The target is a site-specific integrase/recombinase from Bradyrhizobium, or possibly one domain of it. The site addressed here consists of loops and neighboring strands, with small residues lying near charged and aromatic ones.

Target sequence: MILTDRLCEKRVAQRTKFYDRKCPGLYVSITAAGVATFSFKFTDRQTGKQRTGWLGIYNPETFTVEDARSKVYGLKAMGARPWPRPSATRRL

Starting antibody Fv: VH: QVQLVQSGAEVKKPGASVKVSCKGSGYTFTKYYMHWVRQAPGQRLEWIGEINPKNDITKYNQKFKGRVTLTVDISASTAYMELSSLRSEDTAVYYCARFDTYEPPFGFDIWGQGTLVTVSS VL: DVVMTQSPLSLPVTPGEPASISCRSSQSLFDFFPYKSLNWYLQKPGQSPQLLIYGASNRASGVPDRFSGSGSGTDFTLKISRVEAEDVGVYYCMQGEYSPLTFGQGTKVEIK

The two are predicted to dock like this:
Amino acid sequence: MILTDRLCEKRVAQRTKFYDRKCPGLYVSITAAGVATFSFKFTDRQTGKQRTGWLGIYNPETFTVEDARSKVYGLKAMGARPWPRPSATRRL
Amino acid sequence: QVQLVQSGAEVKKPGASVKVSCKGSGYTFTKYYMHWVRQAPGQRLEWIGEINPKNDITKYNQKFKGRVTLTVDISASTAYMELSSLRSEDTAVYYCARFDTYEPPFGFDIWGQGTLVTVSS
Amino acid sequence: DVVMTQSPLSLPVTPGEPASISCRSSQSLFDFFPYKSLNWYLQKPGQSPQLLIYGASNRASGVPDRFSGSGSGTDFTLKISRVEAEDVGVYYCMQGEYSPLTFGQGTKVEIK
Repeated sequence: MILTDRLCEKRVAQRTKFYDRKCPGLYVSITAAGVATFSFKFTDRQTGKQRTGWLGIYNPETFTVEDARSKVYGLKAMGARPWPRPSATRRL
Repeated sequence: QVQLVQSGAEVKKPGASVKVSCKGSGYTFTKYYMHWVRQAPGQRLEWIGEINPKNDITKYNQKFKGRVTLTVDISASTAYMELSSLRSEDTAVYYCARFDTYEPPFGFDIWGQGTLVTVSS
Repeated sequence: DVVMTQSPLSLPVTPGEPASISCRSSQSLFDFFPYKSLNWYLQKPGQSPQLLIYGASNRASGVPDRFSGSGSGTDFTLKISRVEAEDVGVYYCMQGEYSPLTFGQGTKVEIK
């Protein structure tokens, strides 16, 4: 599907991931309490393994879907420089 | 000073309905989801449901589906919880609480003072 | 529904001594740093609940630093490094990963 800010407001019964068709590898993960977190999946070219870096928390005023896409596009333009692995320190 | 002020205690008979109000002040009412939580005597807190004041979209604990209705009046900055077909087991203190969904603390940071609803024959 | 199980249910303490409260969930709460959908609330006698800890380990505004939270997955802990008389009340954990949102049974902390 194509991610929208409206989708980030979706109420879910349990944590649910929605992948962006417009920005491959980008997804939002929404908890039952409604907290929405953006992450980016990519394949590590050296190992062939899928890795996940997270980008930030959805906020309609400060961190929207387009902000998350812009971060991912910047990373792809820089040769897919890896985000921290899921157990690493959150990127600010 | 951000606060939630609830309507007063209610005494009801089995089969009746109750409507509790929760007026918010000191903040932008439509920025936060409003939730309702109850506590029967000596029991744990129990989540009832939530409403988004911007668009009136609700989500309910299935335990209460069919008996509970959450509404808001944006112009009065007031949320309402109506519980129908009351039983003695519905005797509890009912709280409204706002939830900060978009930024810390990502939780129930402001609670109403509670409304005791007593259901007795 | 996800069941939140607290231990102990009653915790008498001497002022100035530490206290520790365990909360276990029946399903894993996903470990997304910095946010985990696990909060702690304190309900003082005759009062509404108040938020103490959010995201398992972050103190809410105005909460003294003697309160700390930790844990991941299914096991979470609230610690009070030195209990004060004002800390009496019932402590509840709450999970936000699964609907309905659910609370633990509560742990009554009291001065002995």

All structures here are predicted, and every binding outcome is computed from their interfaces rather than measured. Numbering is sequential along each chain. Antibody residues are marked VH or VL, and unmarked residues belong to the target. Each candidate is built on the best design so far, called the parent.

Candidate 1 mutates VH glutamate 50 to arginine and VH tyrosine 102 to arginine. The glutamate forms a salt bridge with Arg11, while the tyrosine hydrogen-bonds to Glu9 and packs against Glu9, Tyr58, Asn59 and Pro60. Predicted binding is far looser than the parent's, and no reliable pose emerges. Placing a positive charge beside Arg11 and removing a well-packed ring could each be responsible.

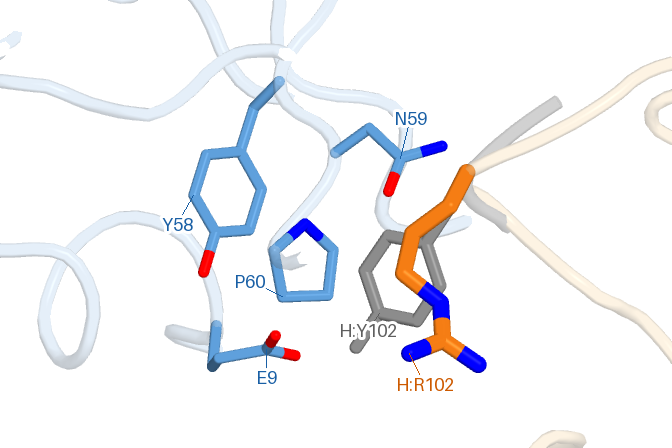
VH tyrosine 102 to arginine, overlaid on the parent's pose, with the old side chain gray, the new one orange, and target Glu9, Tyr58, Asn59 and Pro60 blue. In every panel, a dashed line is a polar contact in that particular model; a bond that most other predictions lack is treated as absent in the text.

Candidate 2 changes VL glycine 96 to asparagine in CDR-L3, where the backbone hydrogen-bonds to those of Ala32 and Ala33. It is modelled as neither stronger nor weaker than the parent, which stays. The asparagine packs against Ala33 and keeps that bond, but the Ala32 bond and the contact of VL Leu101 with Ala33 disappear, perhaps cancelling any gain.

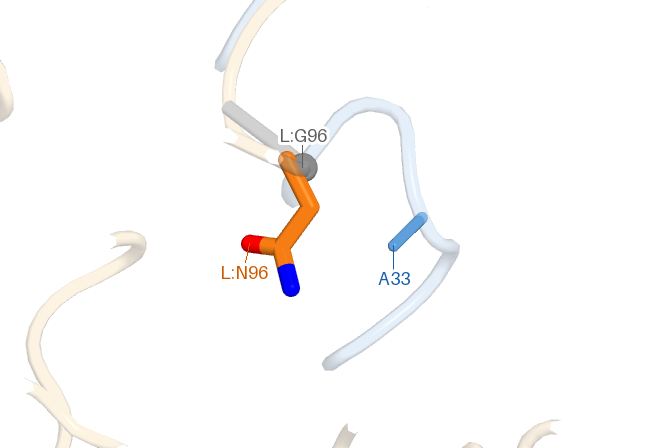
VL glycine 96 to asparagine, beside Ala33.

Candidate 3 takes VL leucine 101 to tyrosine, replacing a side chain that rests on Ala32 and Ala33. With this mutation included, the antibody is expected to fall far short of the parent. The complex cannot be placed with confidence, possibly because the larger ring has no room against this loop.

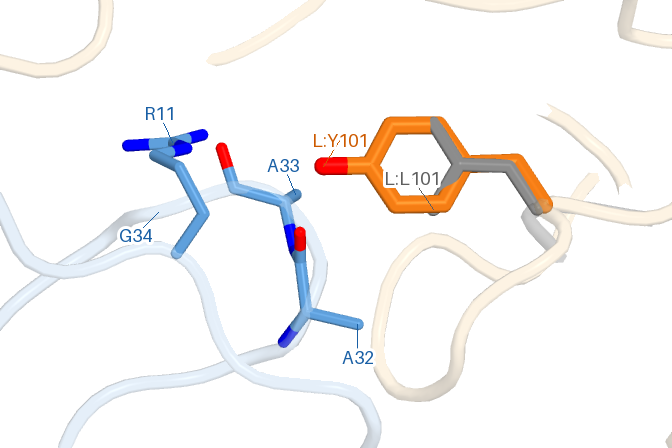
VL leucine 101 to tyrosine, overlaid on the parent's pose near Arg11, Ala32, Ala33 and Gly34.

Candidate 4 combines VH glutamate 50 to tryptophan, VL phenylalanine 32 to leucine and VL phenylalanine 33 to aspartate. The old residues contact Arg11, Arg15 and Thr89, respectively. I'd call this a predicted winner, and it becomes the parent.

In a shifted pose, VH Trp50 lies against Arg11 and Ala33 and bonds to the Ala32 backbone. VL Leu32 meets Thr52, and VL Asp33 forms a salt bridge with Arg15. That charge pair is a plausible benefit, although the three contributions cannot be separated.

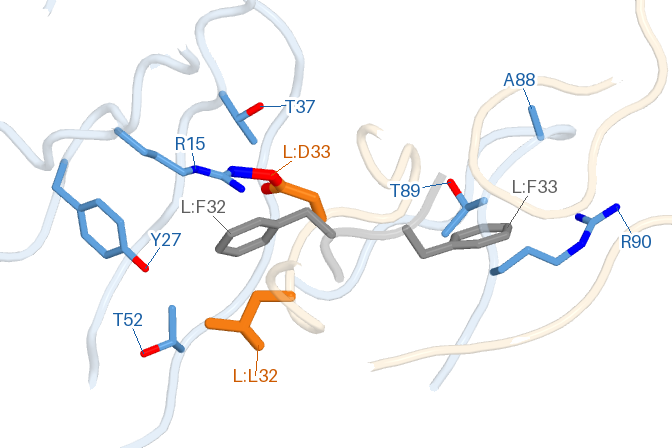
VL phenylalanine 32 to leucine and VL phenylalanine 33 to aspartate, with target residues including Arg15, Thr52 and Thr89.

Candidate 5 changes VH aspartate 100 to tyrosine, at a CDR-H3 position without persistent target contact. The modelled complex appears more stable, so the mutation is kept. The tyrosine makes no lasting contact either, though VH Tyr102 regains packing against Glu9 while other packing is lost. The contacts do not explain the gain, which may come from loop shape.

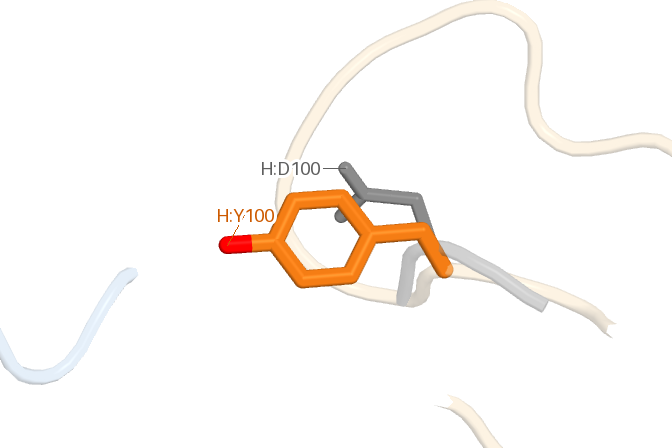
VH aspartate 100 to tyrosine, with no target residue near enough to draw.

Candidate 6 mutates VH tyrosine 102 to threonine, replacing the ring that spans Glu9, Tyr58, Asn59 and Pro60. Predicted affinity decreases relative to the parent. Threonine still touches Tyr58 and Asn59 but loses Glu9 and Pro60, suggesting that a hydroxyl is not enough without the ring's reach and surface.

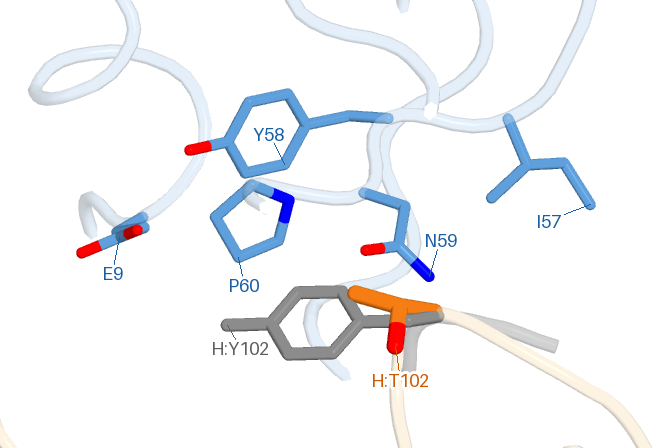
VH tyrosine 102 to threonine, among Glu9, Ile57, Tyr58, Asn59 and Pro60.

Candidate 7 returns VH tryptophan 50 to glutamate and changes VL leucine 32 to glutamate. The tryptophan contacts Arg11 and the Ala32 backbone, and the leucine touches Thr52. Binding is computed to be tighter, making this the new parent.

The pose shifts again. VH Glu50 recovers its salt bridge with Arg11, while VL Glu32 pairs with Lys17 and hydrogen-bonds to Tyr27. Matching acids to the target's basic residues probably helps, though neither mutation is tested alone.

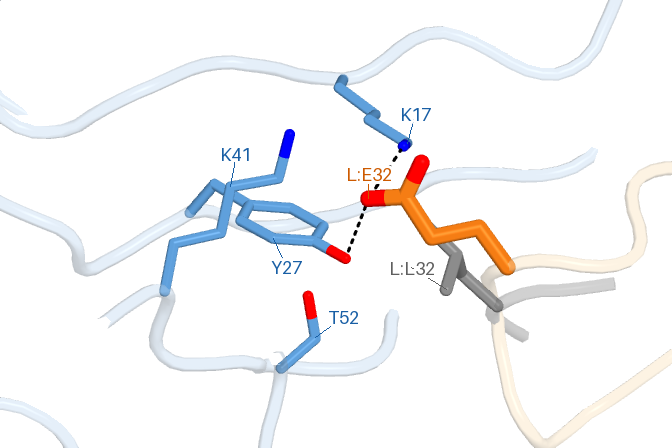
VL leucine 32 to glutamate near Lys17, Tyr27, Lys41 and Thr52, with the earlier antibody overlaid on the new pose.

Candidate 8 takes VL glycine 96 to threonine, revisiting the backbone link to Ala32 and Ala33. It is the stronger binder in the prediction and replaces the parent. Threonine packs against Ala33 and retains only that backbone bond. Elsewhere, VL Phe30 reaches Lys17, VL Tyr35 reaches Trp54, and VL Ser37 bonds to Arg15. Asparagine makes the same local contacts without benefit, so the gain may lie in how the neighboring CDR-L1 settles.

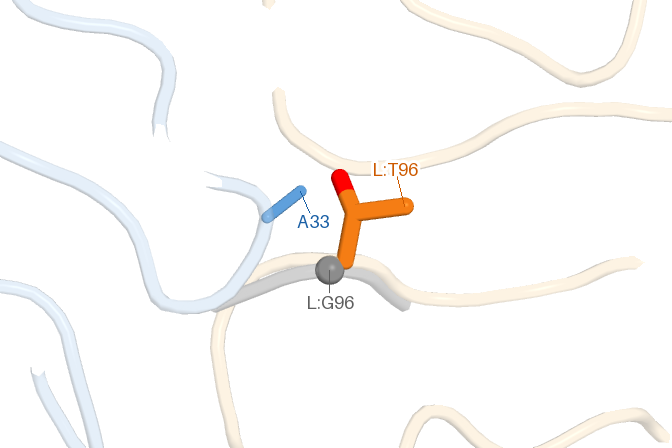
VL glycine 96 to threonine, beside Ala33.

Candidate 9 combines VH tyrosine 33 to tryptophan, VL phenylalanine 30 to histidine and VL threonine 96 to tryptophan. The tyrosine packs and hydrogen-bonds with Arg11, the phenylalanine touches Arg15 and Lys17, and the threonine meets Ala33. With these included, predicted binding tracks the parent closely, and the parent stays. VL Trp96 adds contacts with Thr31 and Val35, but VH Trp33 lacks the Arg11 hydrogen bond and VL His30 misses Lys17. Gains and losses may balance.

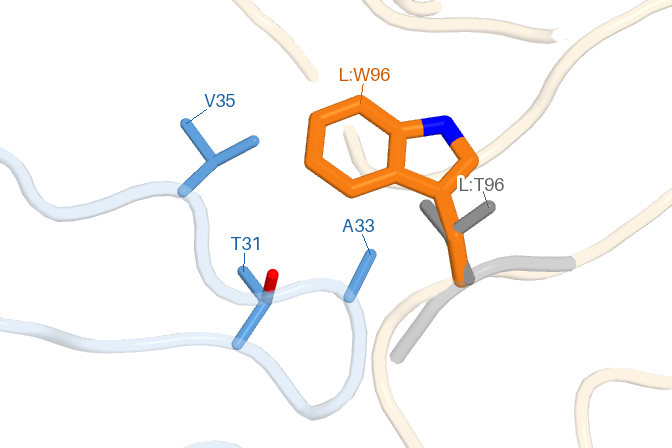
VL threonine 96 to tryptophan, with Thr31, Ala33 and Val35.

Candidate 10 changes VH glutamate 50 to aspartate, shortening the partner of Arg11. I'd call it neutral for predicted binding, and it is not kept. The salt bridge survives, although VH Tyr33 loses its hydrogen bond to Arg11. Either acid seems able to reach.

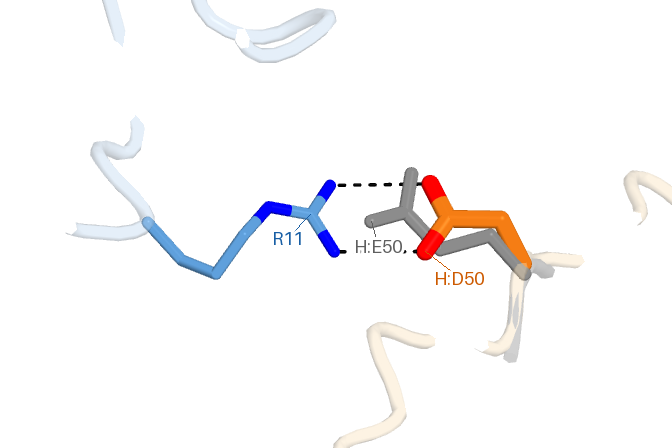
VH glutamate 50 to aspartate, beside Arg11.

Candidate 11 mutates VL serine 99 to aspartate. The serine packs against Ala13 and shares a backbone hydrogen bond with it. The modelled complex appears as stable as the parent's, so nothing is carried forward. Both contacts persist, probably because they depend little on side-chain identity.

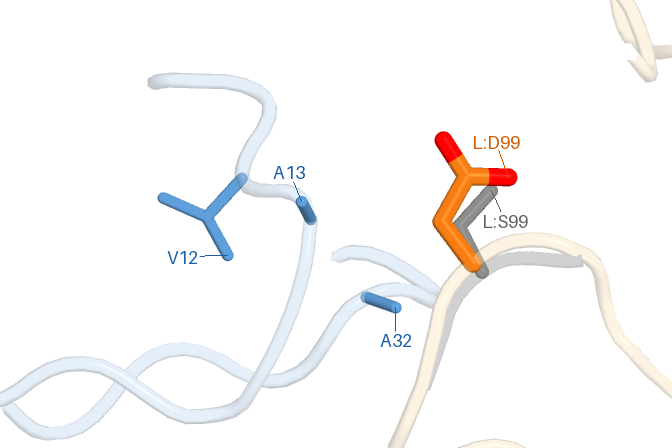
VL serine 99 to aspartate, with Val12, Ala13 and Ala32.

Candidate 12 takes VH threonine 101 to serine, at a position touching Gly34. Computed affinity is maintained, and the parent stays. Serine keeps that contact and bonds to the Ala33 backbone, while VL Tyr35 loses Trp54 and Ile57. On balance, the methyl group seems dispensable.

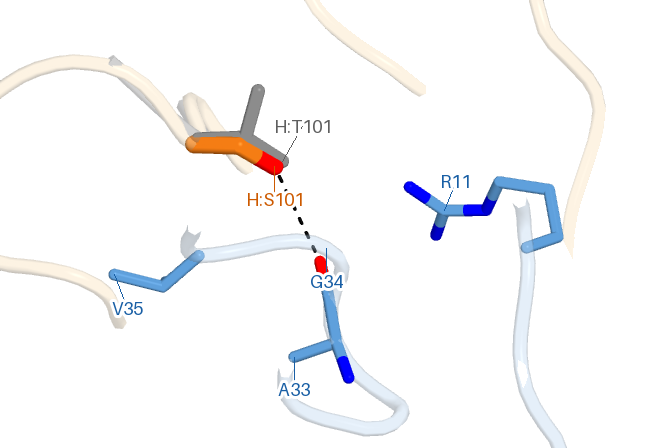
VH threonine 101 to serine, near Arg11, Ala33, Gly34 and Val35.

Candidate 13 combines VH lysine 59 to valine, VH glutamate 103 to leucine and VL proline 34 to valine. The lysine bonds to the backbones of Val12 and Ala32 despite sitting near the like-charged Arg11. The glutamate grazes Asn59, and the proline rests on Trp54. Predicted binding is looser than the parent's.

VH Val59 packs against Arg11 without those bonds, and VH Leu103 remains peripheral. VL Val34 meets Arg15 instead of Trp54, and VL Asp33 loses its salt bridge, though VL Asp31 gains one with Lys17. Together, the losses may outweigh any relief of charge repulsion.

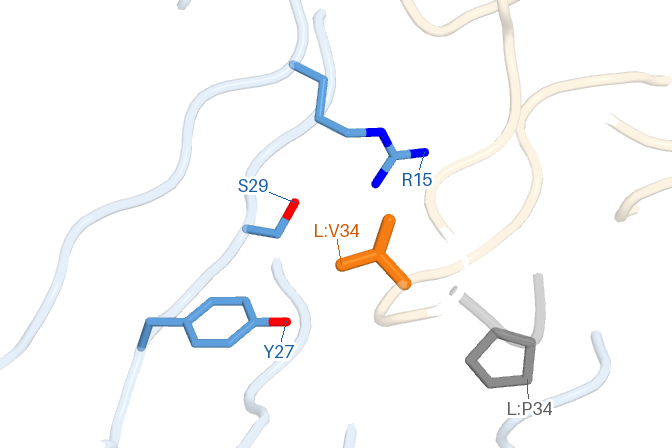
VL proline 34 to valine near Arg15, Tyr27 and Ser29, with the earlier antibody overlaid on the new pose.

Candidate 14 changes VH phenylalanine 99 to tyrosine, where the ring lies against Ala33 and Val35. It is predicted to be neither stronger nor weaker and is set aside. Tyrosine covers the same residues, so its hydroxyl apparently adds little.

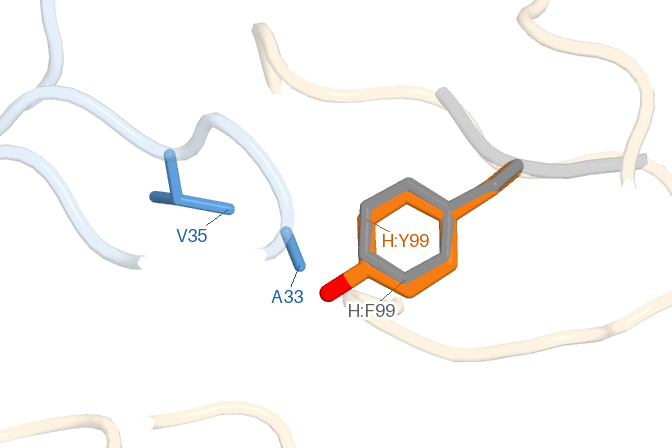
VH phenylalanine 99 to tyrosine, with Ala33 and Val35.

Candidate 15 pairs VH phenylalanine 106 to leucine with VL glutamate 32 to glutamine. The ring packs against Val35 and Ile57, while in this parent the glutamate only brushes Lys17 and Tyr27. With both included, binding is expected to match the parent, which is retained. Leucine preserves the packing, and glutamine skims Thr52. This suggests that an aliphatic group can serve the hydrophobic patch and that the VL Glu32 charge is not essential.

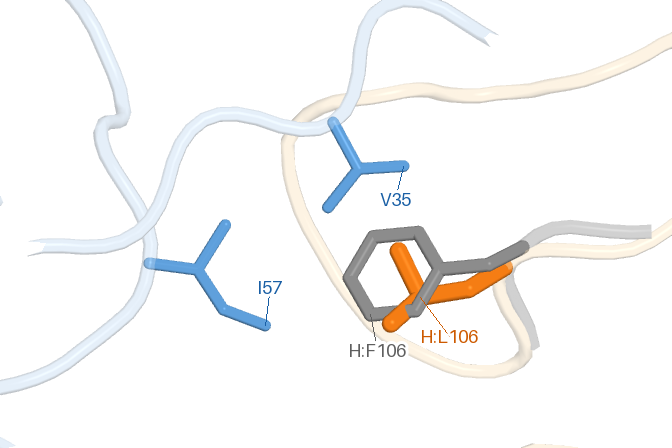
VH phenylalanine 106 to leucine, with Val35 and Ile57.

Candidate 16 combines VH threonine 101 to asparagine, VH tyrosine 102 to leucine and VL tyrosine 35 to leucine. The threonine touches Gly34, the VH tyrosine spans Glu9 and Tyr58 through Pro60, and the VL tyrosine meets Trp54 and Ile57. I'd call this a loser for predicted binding. VH Asn101 gains a bond to the Gly34 backbone, but VH Leu102 keeps only Asn59 and Pro60, and VL Leu35 makes just glancing contacts. Lost aromatic contacts are a likely cause, consistent with candidate 6.

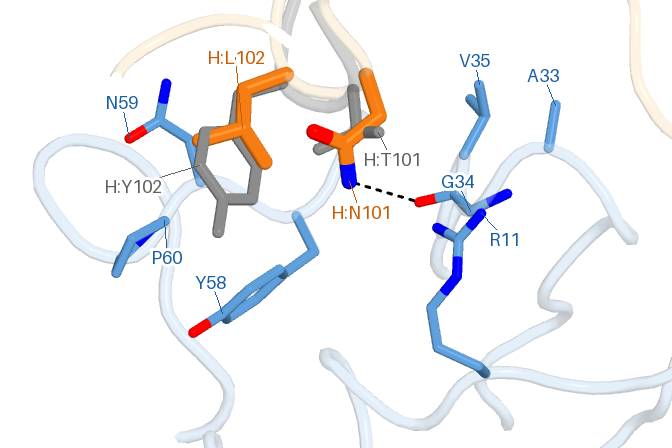
VH tyrosine 102 to leucine and VH threonine 101 to asparagine, with target residues including Gly34, Tyr58, Asn59 and Pro60.

Candidate 17 mutates VH tyrosine 33 to glutamate and VL glutamate 32 to histidine. The tyrosine packs and hydrogen-bonds with Arg11, and the glutamate lightly touches Lys17 and Tyr27. Carrying both mutations, the modelled complex appears less stable than the parent's. VH Glu33 forms a salt bridge with Arg11, and VL His32 rests on Thr52. A second acid at Arg11 may not compensate for the ring, though the histidine could also contribute.

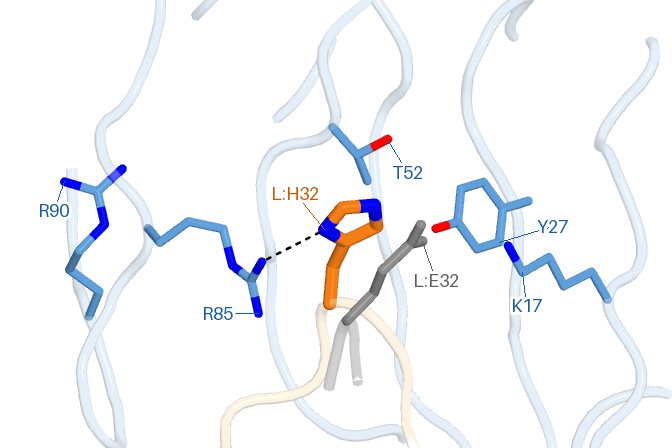
VL glutamate 32 to histidine, with Lys17, Tyr27, Thr52, Arg85 and Arg90.

The best design overall is candidate 8, whose predicted binding ranks far above the start and whose interface is modelled with confidence. It differs from the start by VH Tyr100, VL Glu32, VL Asp33 and VL Thr96.

Final sequence: VH: QVQLVQSGAEVKKPGASVKVSCKGSGYTFTKYYMHWVRQAPGQRLEWIGEINPKNDITKYNQKFKGRVTLTVDISASTAYMELSSLRSEDTAVYYCARFYTYEPPFGFDIWGQGTLVTVSS VL: DVVMTQSPLSLPVTPGEPASISCRSSQSLFDEDPYKSLNWYLQKPGQSPQLLIYGASNRASGVPDRFSGSGSGTDFTLKISRVEAEDVGVYYCMQTEYSPLTFGQGTKVEIK

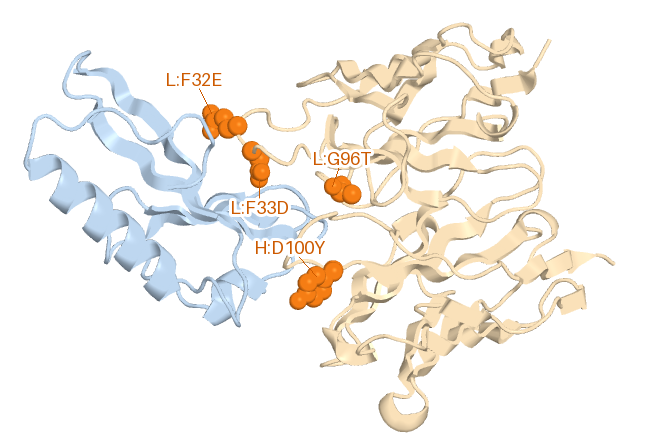
The whole final complex, with the target pale blue, the antibody pale orange and side chains that differ from the start as orange spheres.

The predictions favor an antibody that meets the site's arginines with both acids and rings. Arg11 takes an acid at VH 50, although tryptophan is also accommodated, and an aromatic at VH 33. Arg15 takes VL Asp33 and VL Glu97, alongside VL Phe30. Tyrosine is preferred at VH 102 to span Glu9 and the Tyr58 loop, and hydrophobic side chains at VH 99 and VH 106 cover Ala33, Val35 and Ile57. VL Thr96 and VH Tyr100 each improve predicted binding, perhaps indirectly.

The predictions disfavor tyrosine at VL 101 and a smaller residue at VH 102. On evidence from combined mutations only, they also argue against arginines at VH 50 and VH 102, and against giving up the backbone bonds of VH Lys59 or the packing of VL Pro34 and VL Tyr35.